# Designing a nanobody against human proteasome subunit beta type-10

This site on human proteasome subunit beta type-10 posed a problem of mixed chemistry. A helix presented leucines beside serines and a glutamate, with a strand and charged loops nearby. A binder had to cover the nonpolar surface while leaving polar groups either paired or in water.

Target sequence: TTIAGLVFQDGVILGADTRATNDSVVADKSCEKIHFIAPKIYCCGAGVAADAEMTTRMVASKMELHALSTGREPRVATVTRILRQTLFRYQGHVGASLIVGGVDLTGPQLYGVHPHGSYSRLPFTALGSGQDAALAVLEDRFQPNMTLEAAQGLLVEAVTAGILGDLGSGGNVDACVITKTGAKLLRTLSSPTEPVKRSGRYHFVPGTTAVLTQTVKPLTLELVEETVQAMEVE

Starting nanobody: EVQLVESGGGLVQPGRSLTLSCAASGSSFSLNAYGWYRQAPGKQRELVAAILNGVTYYADSVKGRFTISRDNAKNSIYLQMNSLRPEDTALYYCARVDRYDYTKIYWGQGTQVTVSS

Backbone model:
Amino acid sequence: TTIAGLVFQDGVILGADTRATNDSVVADKSCEKIHFIAPKIYCCGAGVAADAEMTTRMVASKMELHALSTGREPRVATVTRILRQTLFRYQGHVGASLIVGGVDLTGPQLYGVHPHGSYSRLPFTALGSGQDAALAVLEDRFQPNMTLEAAQGLLVEAVTAGILGDLGSGGNVDACVITKTGAKLLRTLSSPTEPVKRSGRYHFVPGTTAVLTQTVKPLTLELVEETVQAMEVE
Amino acid sequence: EVQLVESGGGLVQPGRSLTLSCAASGSSFSLNAYGWYRQAPGKQRELVAAILNGVTYYADSVKGRFTISRDNAKNSIYLQMNSLRPEDTALYYCARVDRYDYTKIYWGQGTQVTVSS
Repeated sequence: TTIAGLVFQDGVILGADTRATNDSVVADKSCEKIHFIAPKIYCCGAGVAADAEMTTRMVASKMELHALSTGREPRVATVTRILRQTLFRYQGHVGASLIVGGVDLTGPQLYGVHPHGSYSRLPFTALGSGQDAALAVLEDRFQPNMTLEAAQGLLVEAVTAGILGDLGSGGNVDACVITKTGAKLLRTLSSPTEPVKRSGRYHFVPGTTAVLTQTVKPLTLELVEETVQAMEVE
Repeated sequence: EVQLVESGGGLVQPGRSLTLSCAASGSSFSLNAYGWYRQAPGKQRELVAAILNGVTYYADSVKGRFTISRDNAKNSIYLQMNSLRPEDTALYYCARVDRYDYTKIYWGQGTQVTVSS
């Protein structure tokens, strides 16, 4: 599993691979690892997928009930504390890692939660079996106040590095963009394991072909537009 | 569209019981939190009970007397009200928060419960 997140100018973006395995077989190549907690708070889980999903669903239920009683949206720090406490209560020694990302009244926030119970607020992070490859990309290219387009590109590259460099990671890149106006879950934002038509090398030489097709989809997917074998992608 | 329709209210003597029903329509019934609110004359609405995924909430004034439940097959939420008191007299509303904005609450039309000798 490769999960990652970073804070950008207008919010937080989360990313995850989609591989799940059972009994030495890939059980699902489009497993959902980005979980809803609240309208502007999402969580990525690394470790046992069923336990992460049950835990996040229970916490999301508590947040929705709390919202009924208070009429207010939850804070990211409160959700992070509850997720950590819930994991300890139900899982004992299960090595679960969480990335919690969201926007509340105090702005964009990103938290990493480790199996030993520590947590910290971070401008970016990556967790899971592919975290080293993803962190290398993030540490190399992260800048404060990145635009959404830059942050999305960086996130995709970071998760892709985990997918390609880690046997426990695979499938597609899913992303979730969270801003003060809402959240957008982007299933299959990138498919790095699908065949590319030409460029089979990691050293791509600029200008090798004038008809190079790019399949990188910008965050404008809500426009319902695919890159149609185009010569240029923004 | 979310639509909430309450029923089961009426006039009842103190110490008796009533069951309120809320029929919900729209998407994702089993995934959403539902609550019962009440509003006594001249007072603001208050949350009485709420339920989601086996997690329940009860106001202190009704703990041990009221029970909230749901039936996913019938898309219905129930409030069993036992040992009713005159101070339970109110207009009772079924409610749900908006999935995308927790500051928005969808309300039913209400059902009147009157507890009087």

All structures were predicted, and each outcome came from comparing modelled interfaces rather than from measurement. Numbering ran sequentially along each chain, following no antibody scheme.

At the start, the nanobody's Ala33 (CDR1), Leu52, Asn53 and Val55 (CDR2), and Val97 (CDR3) lay against the target helix spanning Ser61 to Ser69. Framework residues Tyr37 and Leu47 met its end, while Tyr102 (CDR3) reached from the helix to target Ala38 and Pro39.

## Design 1: L52V, T103S, I105L

Binder Leu52 rested on target Ser61, Glu64 and Leu65, Thr103 grazed target Gly71 and Glu73, and Ile105 had no consistent partner. Computed binding went up, and this became the parent sequence.

Val52 retained Ser61 and Leu65, Ser103 stayed peripheral, and Leu105 reached target Leu68. Binder Val97 also gained target Ala67. Better nonpolar packing along the helix was a plausible cause, though no edit could be credited alone.

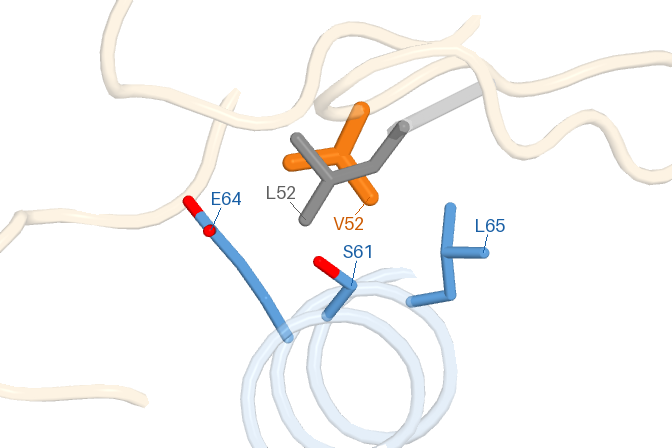
L52V beside target Ser61, Glu64 and Leu65, with the old side chain gray, the new one orange and target residues blue. These views use one predicted model apiece and draw its polar contacts as dashes; the text goes by what most predictions agree on, which may be fewer bonds.

## Design 2: K104L

Lys104 in CDR3 made no lasting contact with the target. With leucine there, computed binding went down slightly, so the parent sequence stood.

Leu104 found no partner either. Elsewhere, binder Tyr37 and Asn53 gained hydrogen bonds while Leu47 and Val97 lost packing, a mixture that did not clearly explain the decline.

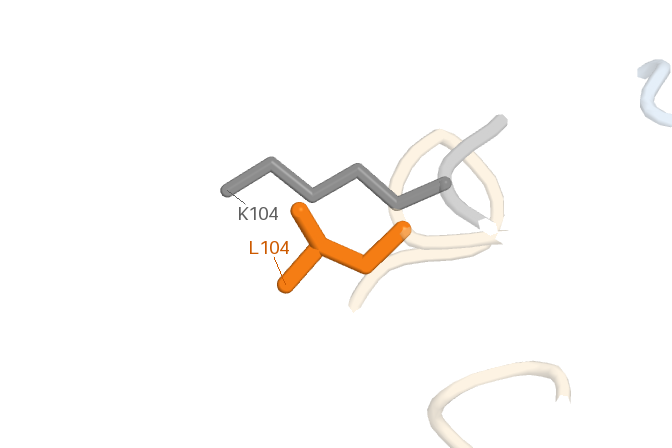
K104L, with no target residue near enough to draw.

## Design 3: L31S, N32R, L105P

Leu31 and Asn32 in CDR1 only brushed target Glu64, and binder Leu105 lay against target Leu68. Computed binding went up slightly, and all three edits were carried forward.

Arg32 formed a salt bridge with Glu64, Ser31 remained marginal, and Pro105 gave up Leu68. The new charge pair may have just outweighed the lost packing.

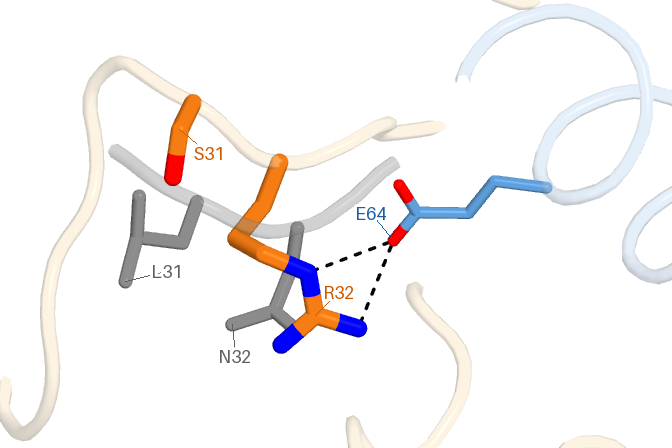
N32R and L31S near target Glu64.

## Design 4: Y100D, S103R, K104A

In CDR3, Tyr100 skimmed target Pro39, Ser103 lightly met target Gly71 and Glu73, and Lys104 was unpartnered. Computed binding probably went down, and the edits were dropped.

Asp100 and Ala104 added no contacts. Arg103 pressed against Glu73 but also approached target Lys40, so repulsion between positive charges may have contributed.

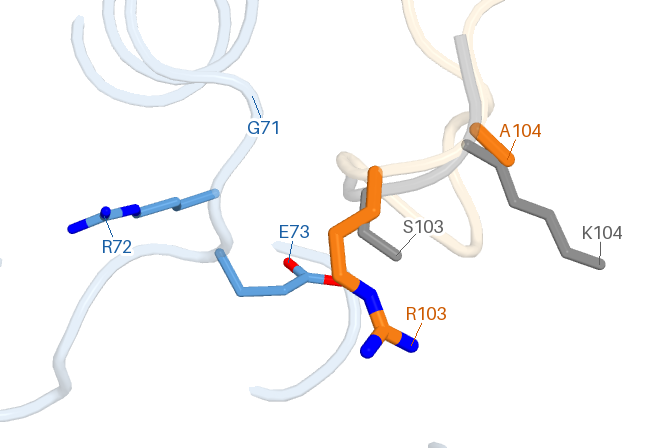
S103R and K104A with target Gly71, Arg72 and Glu73.

## Design 5: R32Y, V97L, S103R

Binder Arg32 paired with target Glu64, Val97 covered target Ala67 and Leu68, and Ser103 bordered the Gly71 to Glu73 loop of the target. Computed binding held about level, leaving the parent sequence in place.

Tyr32 lost the salt bridge, binder Ala33 lost its backbone hydrogen bond to Glu64, and Arg103 again neared target Lys40. Leu97 added packing against Glu64, so gains and losses may have cancelled.

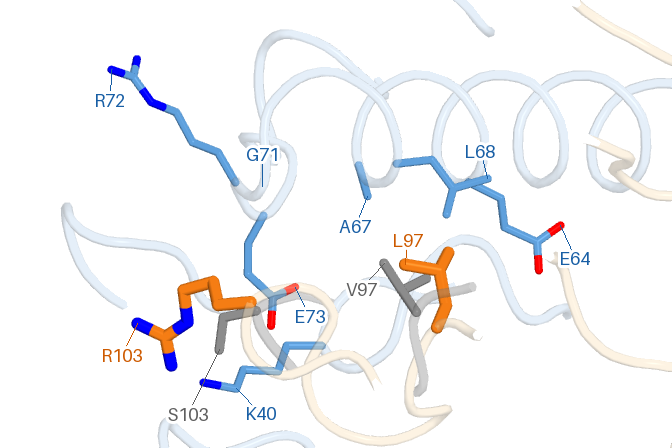
V97L and S103R among target Lys40, Glu64, Ala67, Leu68 and Glu73.

## Design 6: V52N, Y100T, D101S

Binder Val52 sat on target Ser61 and Leu65, Tyr100 grazed target Pro39, and Asp101 lay near the similarly charged target Glu73. Computed binding went down, and the design was set aside.

Asn52 hydrogen-bonded to the Ser61 backbone and Ser101 to Glu73, while Thr100 stayed marginal. Binder Arg99 even gained a salt bridge with target Glu64. These additions may not have repaid the cost of stripping water from an amide beside Leu65.

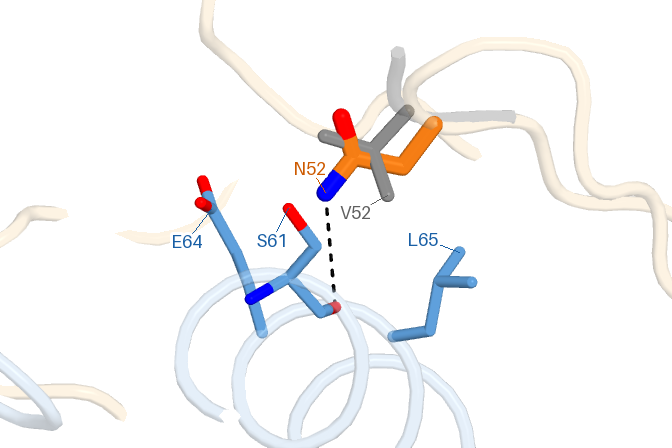
V52N against target Ser61, Glu64 and Leu65.

## Design 7: S28N, R32N, V52N

Ser28 in CDR1 had no regular contact, Arg32 held target Glu64, and Val52 covered target Ser61 and Leu65. With these edits computed binding went down, and none was kept.

Asn28 remained unpartnered. Asn52 hydrogen-bonded to Glu64 and the Ser61 backbone, but Glu64 lost both the salt bridge and its bond to binder Ala33. Both designs containing Asn52 had declined, suggesting a nonpolar preference without isolating it.

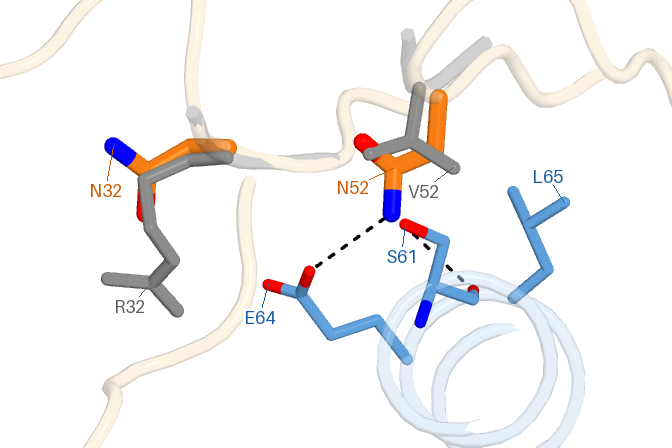
V52N and R32N around target Ser61, Glu64 and Leu65.

## Design 8: Y34F, V97Y, Y102T

Binder Tyr34 brushed target Leu68, and Val97 lay on target Ala67 and Leu68. Binder Tyr102 spanned target Ala38, Pro39, Glu64, Ala67 and Glu73, with a backbone hydrogen bond to the last. Computed binding went down sharply, and the edits were discarded.

No reliable arrangement of the complex emerged, so new contacts could not be read. Threonine may have been too short to replace the ring at 102, or tyrosine too bulky at 97.

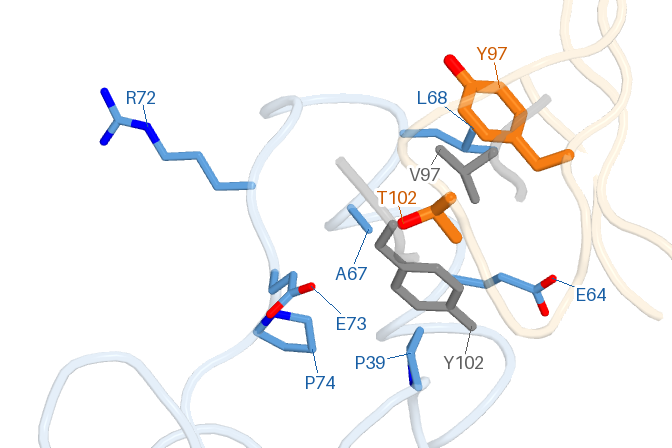
Y102T and V97Y with target Pro39, Glu64, Ala67, Leu68 and Glu73.

## Design 9: V97L

Val97 in CDR3 contacted target Ala67 and Leu68. With this edit alone, computed binding went up, and Leu97 entered the parent sequence.

Leucine kept both contacts and extended to target Glu64, although binder Tyr102 lost its backbone hydrogen bond to target Glu73. The extra carbon probably filled space against the helix. This also suggested that the other edits in design 5 had masked a benefit.

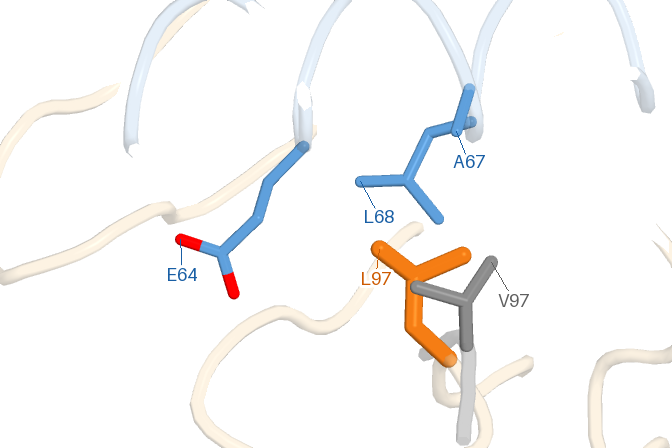
V97L against target Glu64, Ala67 and Leu68.

## Design 10: S103Y

Binder Ser103 made only glancing contact with target Gly71, Arg72 and Glu73. Computed binding went down steeply, so serine stayed.

Tyr103 settled against Glu73, while binder Tyr37 lost its packing on target Leu68. The large ring may have shifted the nanobody, but these modest changes did not explain the size of the fall.

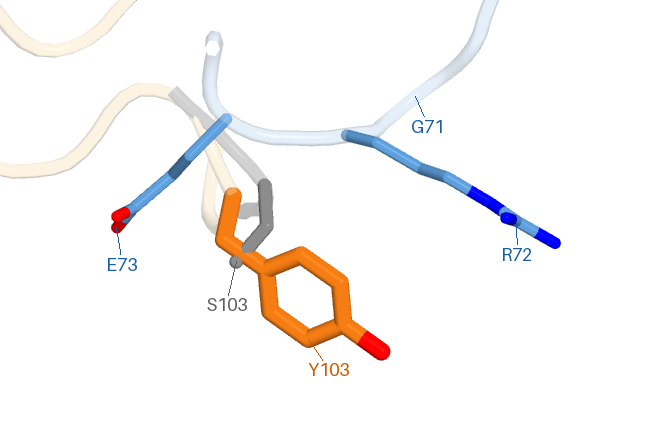
S103Y beside target Gly71, Arg72 and Glu73.

## Design 11: N53T, R99F, Y100F

Binder Asn53 hydrogen-bonded to target Ser61, while Arg99 and Tyr100 skirted target Pro39. Computed binding went down, and the parent sequence was retained.

Thr53 lost the hydrogen bond. Phe99 met target Val216 and Lys217, and Phe100 met target Thr215 and Val216, near the C-terminus. Binder Arg32 came close to the positive Lys217, and Tyr102 left target Ala38. The new contacts seemed a poor exchange for the old ones.

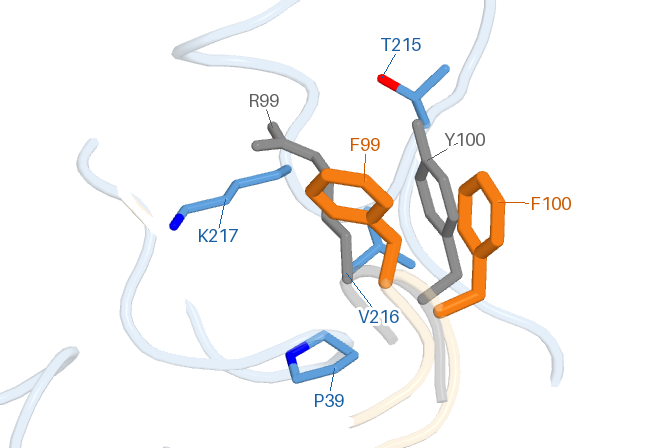
Y100F and R99F with target Pro39, Thr215, Val216 and Lys217, the old binder overlaid on the new pose.

## Design 12: Y34M, G35Y, Y100W

Tyr34 and Gly35 in CDR1 scarcely reached target Leu68, and Tyr100 grazed target Pro39. Computed binding went down by a wide margin, and the edits were dropped.

The nanobody could not be placed with confidence. Replacing glycine with a ring might have crowded the interface or the fold, but the cause remained unresolved.

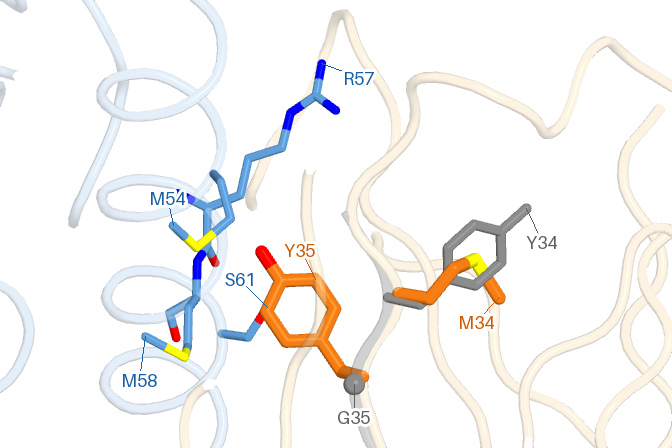
G35Y and Y34M with target Met54, Arg57, Met58 and Ser61, the old binder overlaid on the new pose.

## Design 13: R99L

Arg99 in CDR3 lay at the fringe of target Pro39. On its replacement computed binding went down, so arginine remained.

Leu99 met target Thr227, and binder Tyr100 reached target Gln229 and Met231. Meanwhile, binder Tyr37 lost its packing on the helix and Asn53 its hydrogen bond. As in design 11, a hydrophobic residue at 99 appeared to favor the target's tail at the main site's expense.

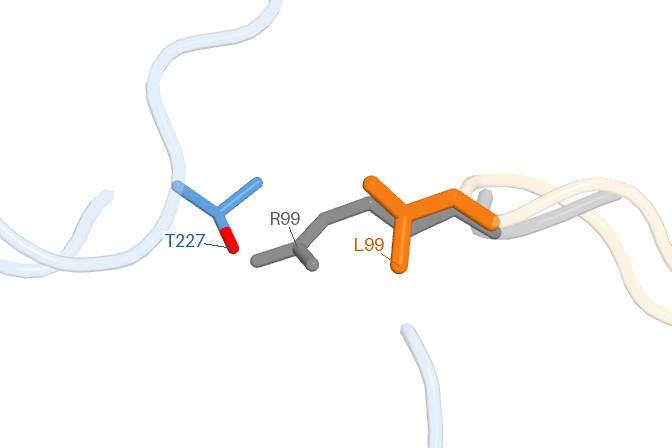
R99L near target Thr227, the old binder overlaid on the new pose.

## Design 14: R32T, V52Y, Y102M

Binder Arg32 paired with target Glu64, Val52 covered target Ser61, Glu64 and Leu65, and Tyr102 bridged the helix and neighboring loops. Computed binding went far down, and nothing was carried forward.

The predicted placement was too uncertain to interpret. Losing the charge pair, crowding position 52 and removing the ring at 102 were all possible causes.

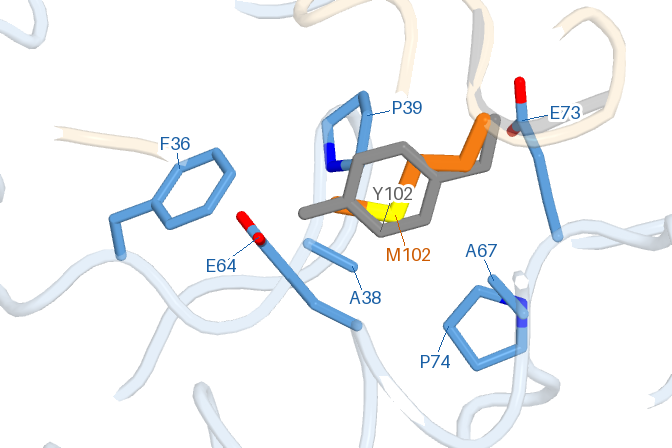
Y102M among target Ala38, Pro39, Glu64, Ala67 and Glu73, the old binder overlaid on the new pose.

## Design 15: A33N, L97Y, R99W

Binder Ala33 rested on target Glu64, Leu97 on target Glu64, Ala67 and Leu68, and Arg99 brushed target Pro39. Computed binding went down heavily, leaving the parent sequence unchanged.

No dependable complex was predicted. Tyr97 had also appeared in design 8, consistent with a size limit there, although other edits accompanied it both times.

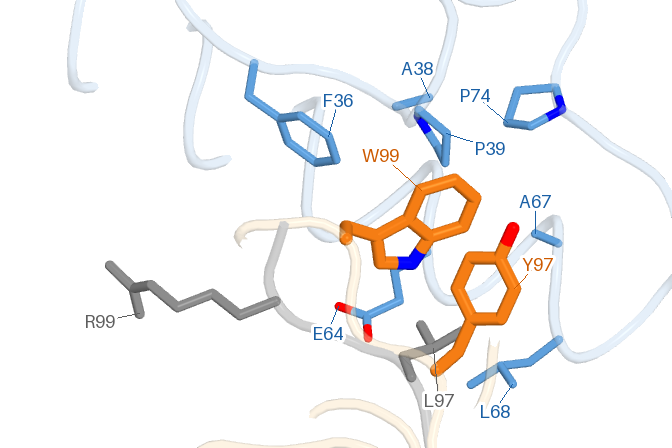
R99W and L97Y with target Pro39, Glu64, Ala67 and Leu68, the old binder overlaid on the new pose.

## What the predictions favored

Design 9 was the best overall, with a confidently modelled interface and computed binding far above the start. It carried L31S, N32R, L52V, V97L, T103S and I105P.

Final sequence: EVQLVESGGGLVQPGRSLTLSCAASGSSFSSRAYGWYRQAPGKQRELVAAIVNGVTYYADSVKGRFTISRDNAKNSIYLQMNSLRPEDTALYYCARLDRYDYSKPYWGQGTQVTVSS

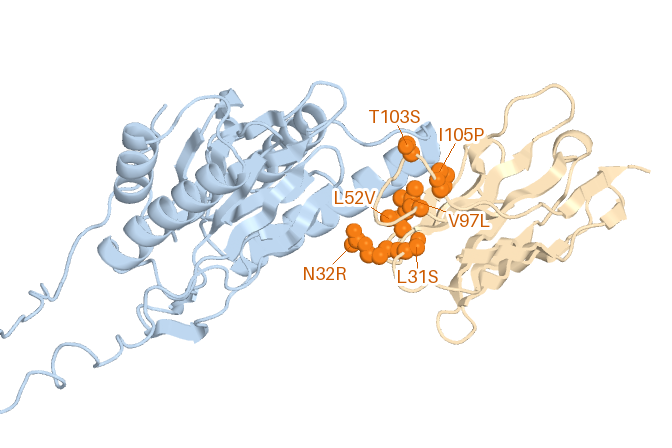
The final complex, with the target pale blue, the binder pale orange and side chains differing from the start as orange spheres.

The predictions favored moderately sized aliphatic side chains against the target helix. Binder Leu97 was the only gain shown in isolation, while support for Val52 came from combined edits. Binder Ala33, Tyr37, Leu47 and Tyr57 completed the packing, and aromatic Tyr102 extended it to target Ala38 and Pro39. The polar anchors were positive Arg32 at target Glu64, Asn53 at target Ser61, and Tyr37 at the backbone of target Leu68.

The predictions also favored keeping position 103 small and avoiding hydrophobic residues at 99. Less directly, they argued against asparagine at 52, tyrosine at 35, 52 or 97, and replacing Tyr102. Extra contacts alone did not reliably raise computed binding, particularly when existing contacts with the helix were lost.